# Changing a minibinder against a HicB family protein

The target is a predicted nuclease of the RNase H fold, HicB family, from Gammaproteobacteria, or possibly one domain of it: MNAQDYGITVRRVIEEGEPCFEARVRELPDVVEYADTFEEAYELAIDTIETTAEALAEQGRAMPGPQPPADDFSGRITLRVPKTLHRALAHLAEDEGVSLNQHIVTVLSYCQNAPYGAGTPES

The starting minibinder has 83 residues: PSAAELRAIAERGVERLMRERGLSRREAIRVFFANPDNLEGGFEPLAAGKRFHNREVFIPRNPEALLIIIMSKRGFVLIRFPQ

Backbone model:
């Protein structure tokens, strides 16, 4: 196990009115470390990962392994839209004989590639 | 309870021990987690042996509790594991 393979993030935060650095570990969401510098926070996160692994091993338990991030862009998006928009999109998809998802993808792809300032072309 | 809720309970208990008994934060953490009336029937230090980076680790007396406490520079880390 290499602790550097875990999803460690460090960010500057304000804690009780004082700036410091917060380290978190994606695979171990309960782990939070605070330090005065970025390097200290990162090193504490590394140390905590290694300590956790050792403690679990001594108890005969497995540690969650590092999960390298999948591509940061899975292609999955979750949206909440007004009911009237949802209905309109569903009717258009039905009229075109495609799934709602496929229709939405088509519309988004067209709008992404449309010239700036131009209206949506007619079908 | 979530790990965040357990941590908040522990932080309040630690601060009370510091205030009422004059303990340092590190000693208050040890006293809080050792007390079986506080969380999970109490915690014990992981047996002496190879201490990784000289960190103190506490494990629950209840073997079904899936928690680990690690002494940190500014307090403690409480980690709850699934299953």
């Amino acid at each position: 196990m290499n602790a550097q393979d875990y999803g460690i993030t460090v960010r500057r935060v304000i804690e009780e009115g004082e700036p410091c650095f917060e380290a978190r570990v994606r695979e171990l969401p309960d782990v939070v470390e605070y330090a005065d510098t970025f390097e200290e926070a990162y090193e504490l996160a590394i140390d905590t990962i290694e300590t956790t692994a050792e403690a679990l091993a001594e108890q005969g338990r497995a540690m969650p392994g590092p999960q390298p991030p999948a591509d940061d862009f899975s292609g999955r998006i979750t949206l909440r839209v007004p009911k009237t928009l949802h209905r309109a999109l569903a009717h258009l998809a039905e009229d075109e004989g495609v799934s709602l998802n496929q229709h939405i993808v088509t519309v988004l792809s067209y709008c992404q590639n449309a010239p700036y300032g131009a209206g949506t072309p007619e079908s | 309870p979530s790990a965040a809720e357990l941590r908040a309970i522990a932080e309040r208990g630690v601060e009370r021990l510091m205030r009422e008994r004059g303990l340092s934060r590190r000693e208050a953490i040890r006293v809080f987690f050792a007390n079986p009336d506080n969380l999970e029937g109490g915690f014990e230090p992981l047996a002496a042996g190879k201490r990784f980076h000289n960190r103190e680790v506490f494990i629950p007396r209840n073997p079904e509790a899936l928690l680990i406490i690690i002494m940190s520079k500014r307090g403690f880390v409480l980690i709850r594991f699934p299953q």

The target's site combines an acidic strand and its flanking loops, from D30 to D36, with a helical face running from E40 to Q59. The binder meets it mainly with strands and loops.

All structures and outcomes here are computed, and none is measured. Each round alters the template, meaning the best design so far.

## Round 1: L to S at position 78

Problem: Binder L78, on strand 5, only grazes target D30. What happens with serine?

Solution: The modelled interaction gets much weaker, and the template stays. Serine also grazes D30, while binder I79 loses that contact. Leucine may support the binder's own fold.

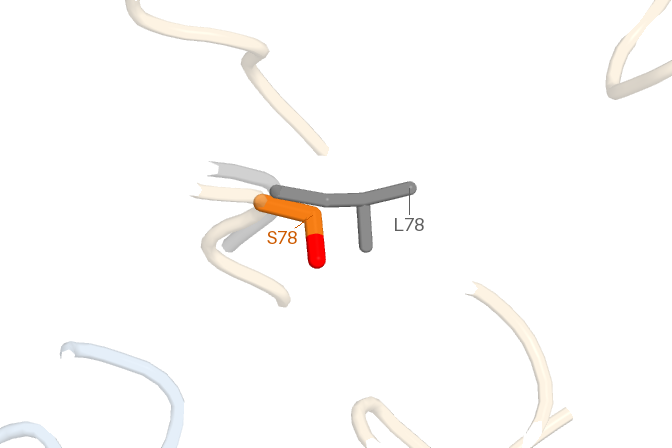
L to S at position 78, old side chain gray and new orange, with target residues (otherwise blue) too distant to appear. Throughout, dashed lines are the polar contacts of just the one model drawn; the text goes by what most predictions agree on, which may be fewer bonds.

## Round 2: R to Y at position 74

Problem: Binder loop residue R74 lies against target Y34 and A35 and salt-bridges D36. How does tyrosine compare?

Solution: Predicted binding is essentially unchanged, so arginine remains. Tyrosine touches Y34 and hydrogen-bonds to D36, perhaps compensating for the salt bridge.

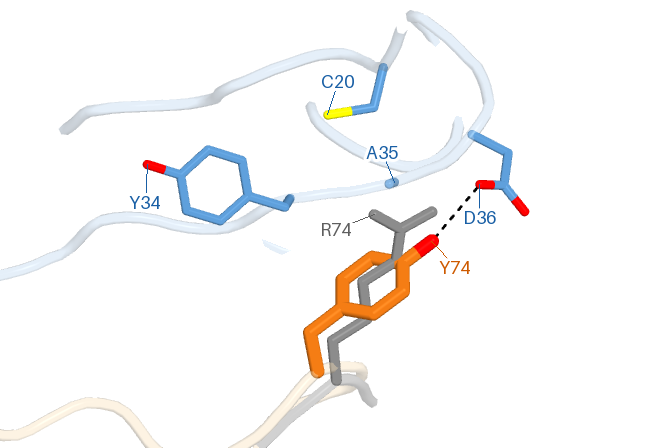
R to Y at position 74, beside target Y34, A35 and D36.

## Round 3: R to P at position 55

Problem: Binder R55, on strand 3, salt-bridges target E33 and D47 and hydrogen-bonds to T48. What does proline do?

Solution: Predicted affinity decreases sharply, and the change is dropped. No reliable pose emerges. Proline removes the positive charge and probably distorts the strand.

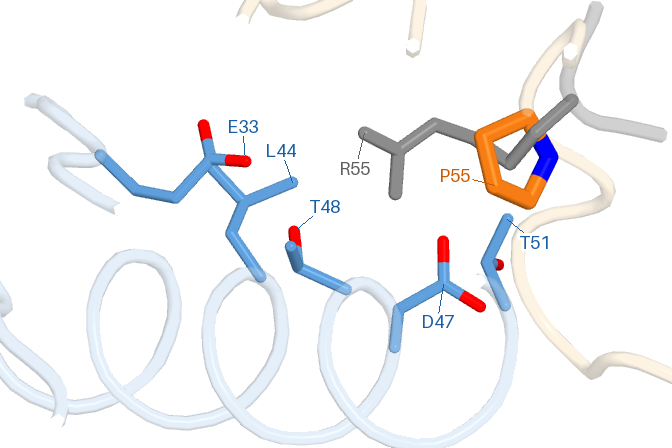
R to P at position 55, with target E33, D47 and T48.

## Round 4: A to T at position 3, R to W at position 80

Problem: Binder A3, in helix 1, touches target D30, and R80, on strand 5, makes a backbone hydrogen bond to it. How do threonine and tryptophan fare?

Solution: The pair comes out far behind in the prediction and is discarded. Both contacts persist, but binder H53 and S72 lose hydrogen bonds to target D47 and E33. Either bulkier residue might shift the binder.

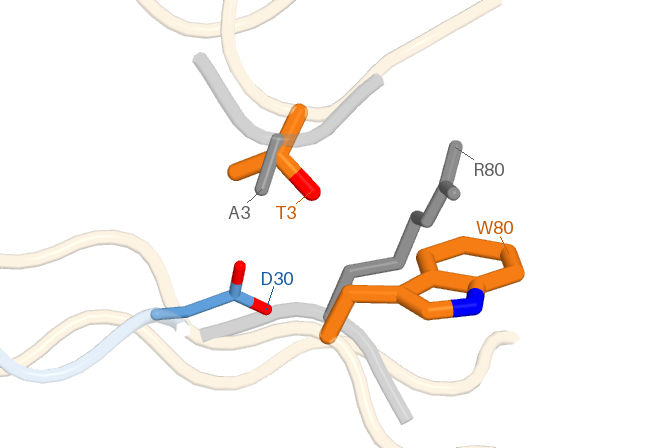
A to T at position 3 and R to W at position 80, around target D30.

## Round 5: I to L at position 68, F to Y at position 81

Problem: Binder I68, on strand 4, touches target L56, while F81, on strand 5, touches T52 and L56. What follows from leucine and tyrosine?

Solution: Predicted affinity stays about level, and the template stands. Leucine moves to target T52 and A55, and tyrosine keeps the ring's partners, suggesting that this patch accepts similar shapes.

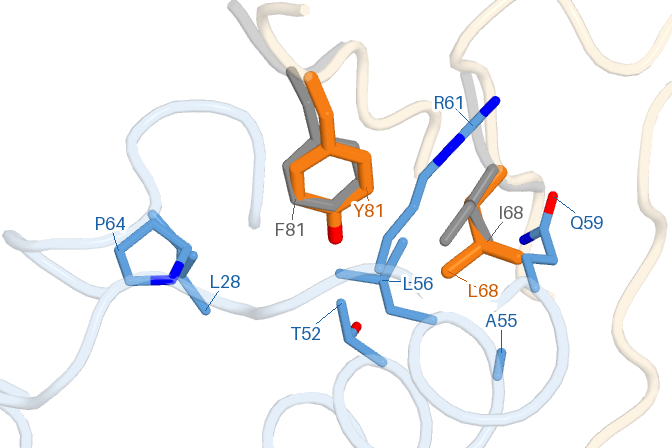
I to L at position 68 and F to Y at position 81, near target T52, A55 and L56.

## Round 6: Q to N at position 83

Problem: The binder's terminal Q83 has no lasting target contact. Does the shorter asparagine matter?

Solution: Predicted binding is improved, and this becomes the template. N83 has no regular partner either, so the cause is unclear. Elsewhere, binder G49 and R51 gain backbone hydrogen bonds to target E54 and D47, while binder H53 leaves D47.

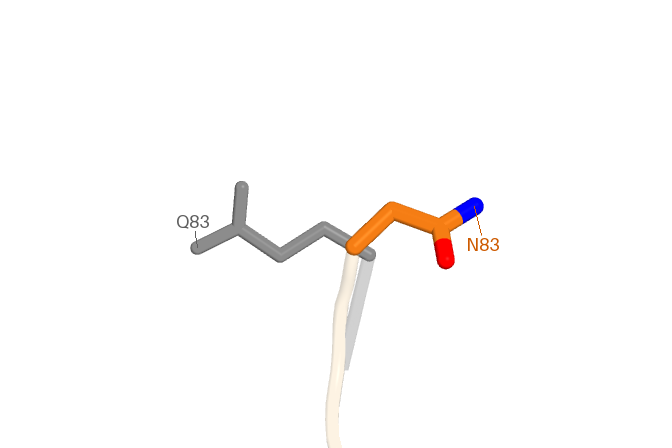
Q to N at position 83, with no target residue nearby.

## Round 7: P to L at position 45, F to G at position 52

Problem: Binder P45, on strand 1, lacks a steady target partner, while F52, on strand 2, now rests on target E43, L44 and D47. What do leucine and glycine bring?

Solution: The pair is computed to be unfavorable and is dropped. Neither new residue holds the target, and binder R51 releases D47. Lost ring packing is a plausible cause.

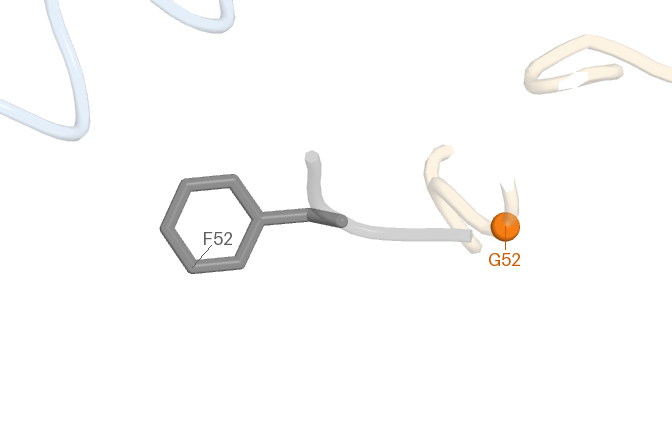
F to G at position 52, with the old binder laid onto the new pose.

## Round 8: K to E at position 50

Problem: Binder K50, on strand 2, touches target E54 and makes a backbone hydrogen bond to D47. What does reversing its charge do?

Solution: Predicted affinity decreases, so lysine stays. Glutamate makes no lasting contact, and the neighboring backbone bonds disappear. The acidic helix probably repels it.

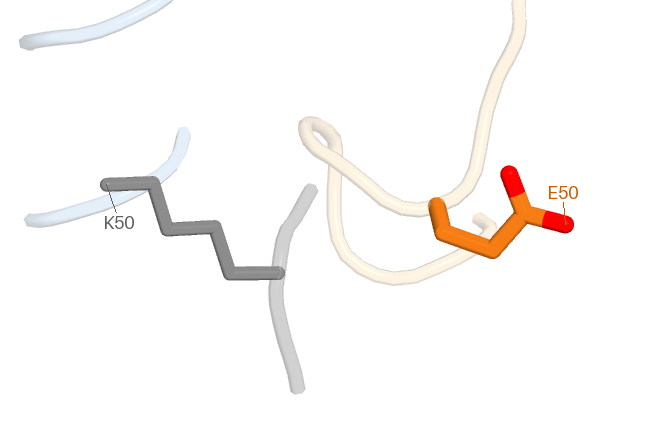
K to E at position 50, with the old binder overlaid on the new pose.

## Round 9: F to G at position 52

Problem: Binder F52 covers target E43, L44 and D47. How does glycine fare alone?

Solution: The modelled interaction gets weaker, and phenylalanine remains. The packing vanishes along with nearby backbone bonds, suggesting that the ring anchors this segment in the current template.

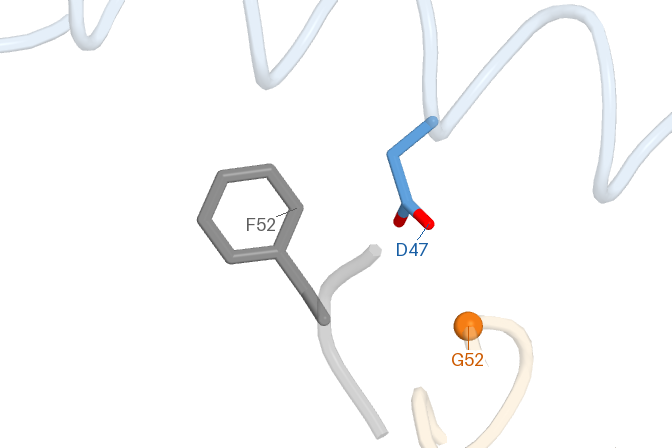
F to G at position 52 near target D47, with the old binder laid onto the new pose.

## Round 10: A to S at position 48, F to Y at position 52

Problem: Binder loop residue A48 touches target E54, and F52 still covers E43, L44 and D47. What if each gains a hydroxyl?

Solution: Predicted binding is greatly reduced, and neither change is kept. Serine loses E54, and tyrosine merely brushes D47. Burying either hydroxyl may be costly.

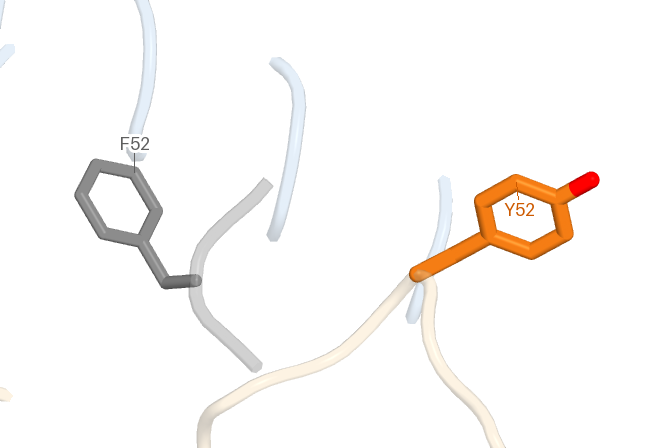
F to Y at position 52, with the old binder superimposed on the new pose.

## Round 11: R to E at position 26, I to Q at position 79

Problem: Binder R26, in helix 2, has no regular target contact, while I79, on strand 5, meets target D30, V31 and T52. How do glutamate and glutamine compare?

Solution: Predicted affinity increases, and both enter the template. Q79 keeps D30 and V31 and hydrogen-bonds to T52, while binder E26 stays unengaged. Binder F52 shifts to target T51, E54 and E58. An amide plausibly suits threonine's hydroxyl, but either change could be responsible.

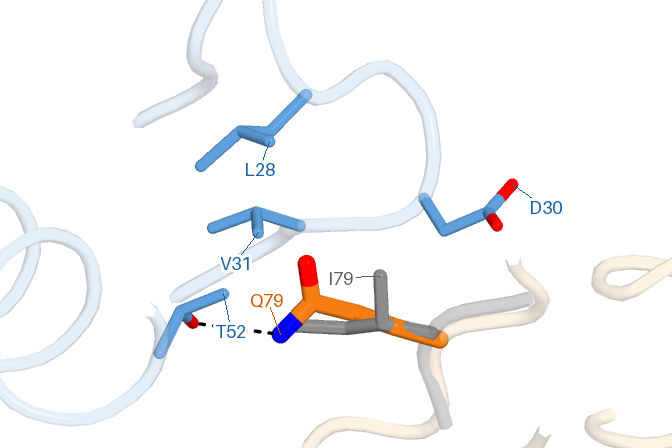
I to Q at position 79, among target D30, V31 and T52.

## Round 12: L to H at position 46, R to H at position 55

Problem: Binder L46, on strand 1, touches target A55, E58 and Q59. Binder R55 engages target E33, T48 and T51. What happens with two histidines?

Solution: The pair is computed to be strongly unfavorable and is discarded. The binder cannot be placed confidently. Shorter and mostly neutral, histidine probably cannot replace arginine's salt bridge, though losing leucine may also matter.

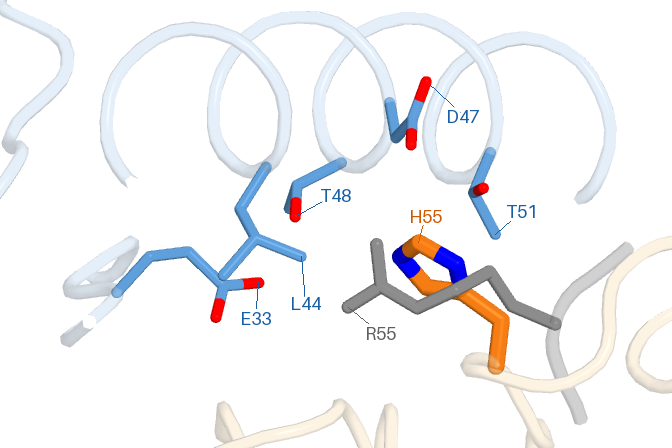
R to H at position 55 near target E33, D47 and T48, with the variant laid onto the earlier pose.

## Round 13: E to P at position 40

Problem: The binder's E40 sits in a loop without lasting target contact. What does proline do here?

Solution: The modelled interaction gets stronger, giving a new template. Proline also stays unengaged, but binder I59 and L66 reach target Q59, and binder I68 reaches target A55 as binder L46 leaves it. A stiffer loop or less negative charge may help.

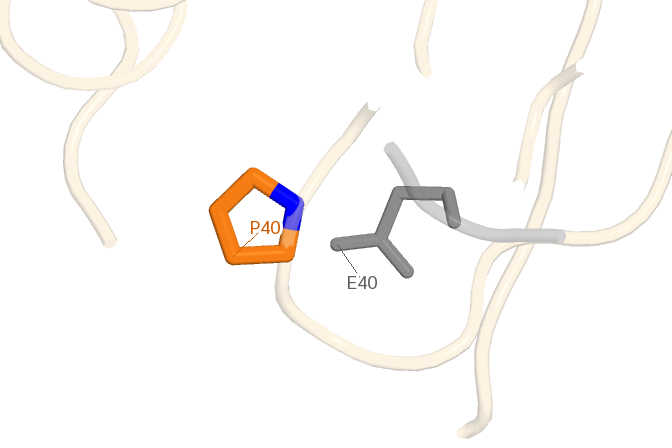
E to P at position 40, with the old binder laid onto the new pose.

## Round 14: F to G at position 52, E to D at position 56

Problem: Binder F52 now lies on target E54, A55 and E58, while binder E56, on strand 3, has no steady partner. How do glycine and aspartate fare?

Solution: Predicted binding is about unchanged, and the template stays. Glycine makes a backbone hydrogen bond to E54, and binder R51 salt-bridges E58. These may offset the lost ring in this setting.

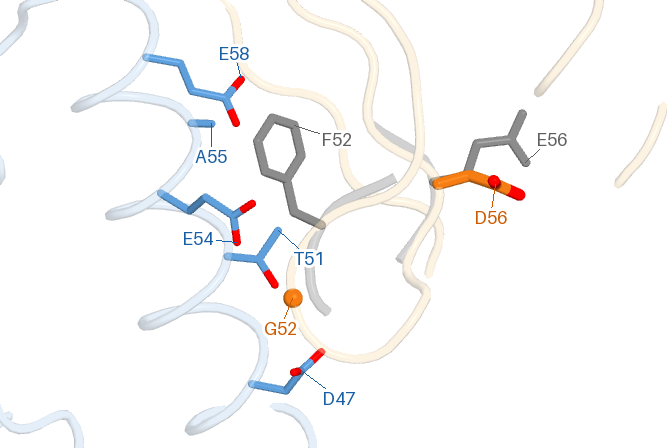
F to G at position 52 and E to D at position 56, with target E54, A55 and E58.

## Round 15: E to R at position 44

Problem: Binder E44, on strand 1, makes no lasting target contact. What follows from arginine?

Solution: It comes out far behind in the prediction and is dropped. Arginine finds no target partner, binder L46 regains target A55 and E58, and binder V77 loses target E33. These shifts do not explain the large drop.

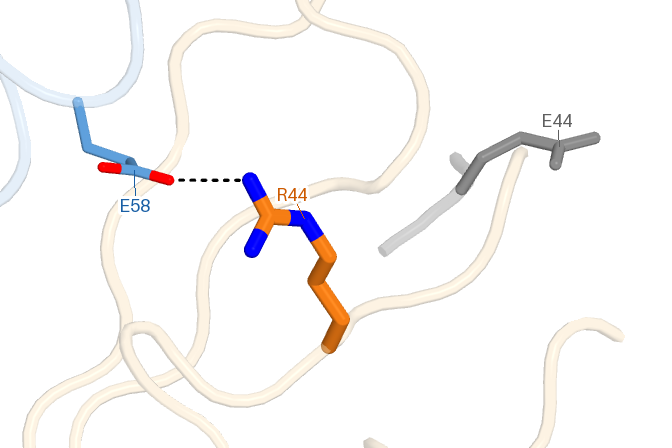
E to R at position 44 near target E58, with the old binder overlaid on the new pose.

## Round 16: L to F at position 78

Problem: Binder L78 still just brushes target D30. How does phenylalanine compare?

Solution: Predicted affinity decreases steeply, so leucine stays. The ring only grazes D30, binder S72 and R74 lose contacts with target E33 and Y34, and binder E15 nears the like-charged target E16. Together with the serine result, this suggests that the fold needs leucine's size and hydrophobicity.

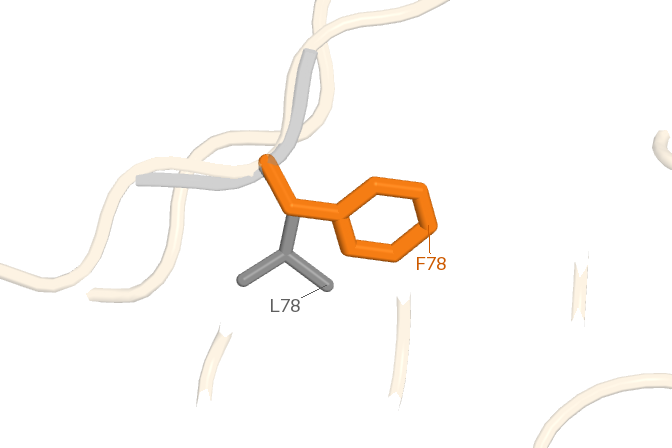
L to F at position 78, with no target residue nearby.

## What this target wants from a binder

The best design comes from round 13 and is far ahead of the start in the prediction. It carries R to E at position 26, E to P at position 40, I to Q at position 79 and Q to N at position 83.

Its sequence is: PSAAELRAIAERGVERLMRERGLSREEAIRVFFANPDNLPGGFEPLAAGKRFHNREVFIPRNPEALLIIIMSKRGFVLQRFPN

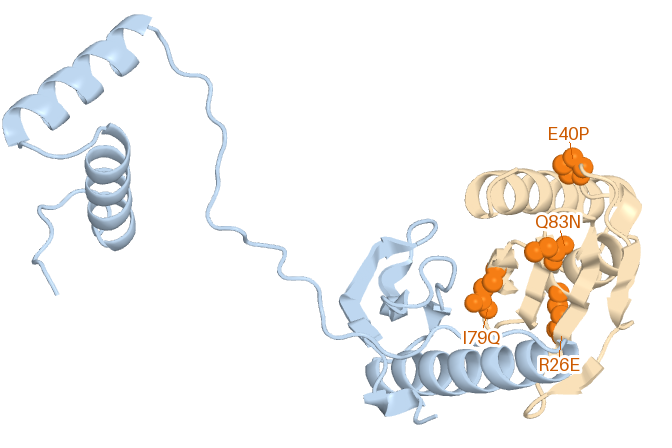
The final complex, target pale blue and binder pale orange, with changed side chains as orange spheres.

The predictions favor positive side chains that meet specific acids: binder R55 with target E33 and D47, K50 with E58, and K73 with E40. At binder position 74, arginine or tyrosine can serve target Y34 and D36.

They also favor hydrophobic binder residues at 52, 68, 70 and 81 along the target helix, although the need for F52 depends on context. Amides suit the binder's last segment, where Q79 hydrogen-bonds to target T52 and N83 ultimately reaches target R61.

Away from the main contacts, the predictions favor P40, E44 and L78 in the binder. They argue against replacing R55, putting an acid at position 50, or assuming that any added positive charge will suit an acidic target.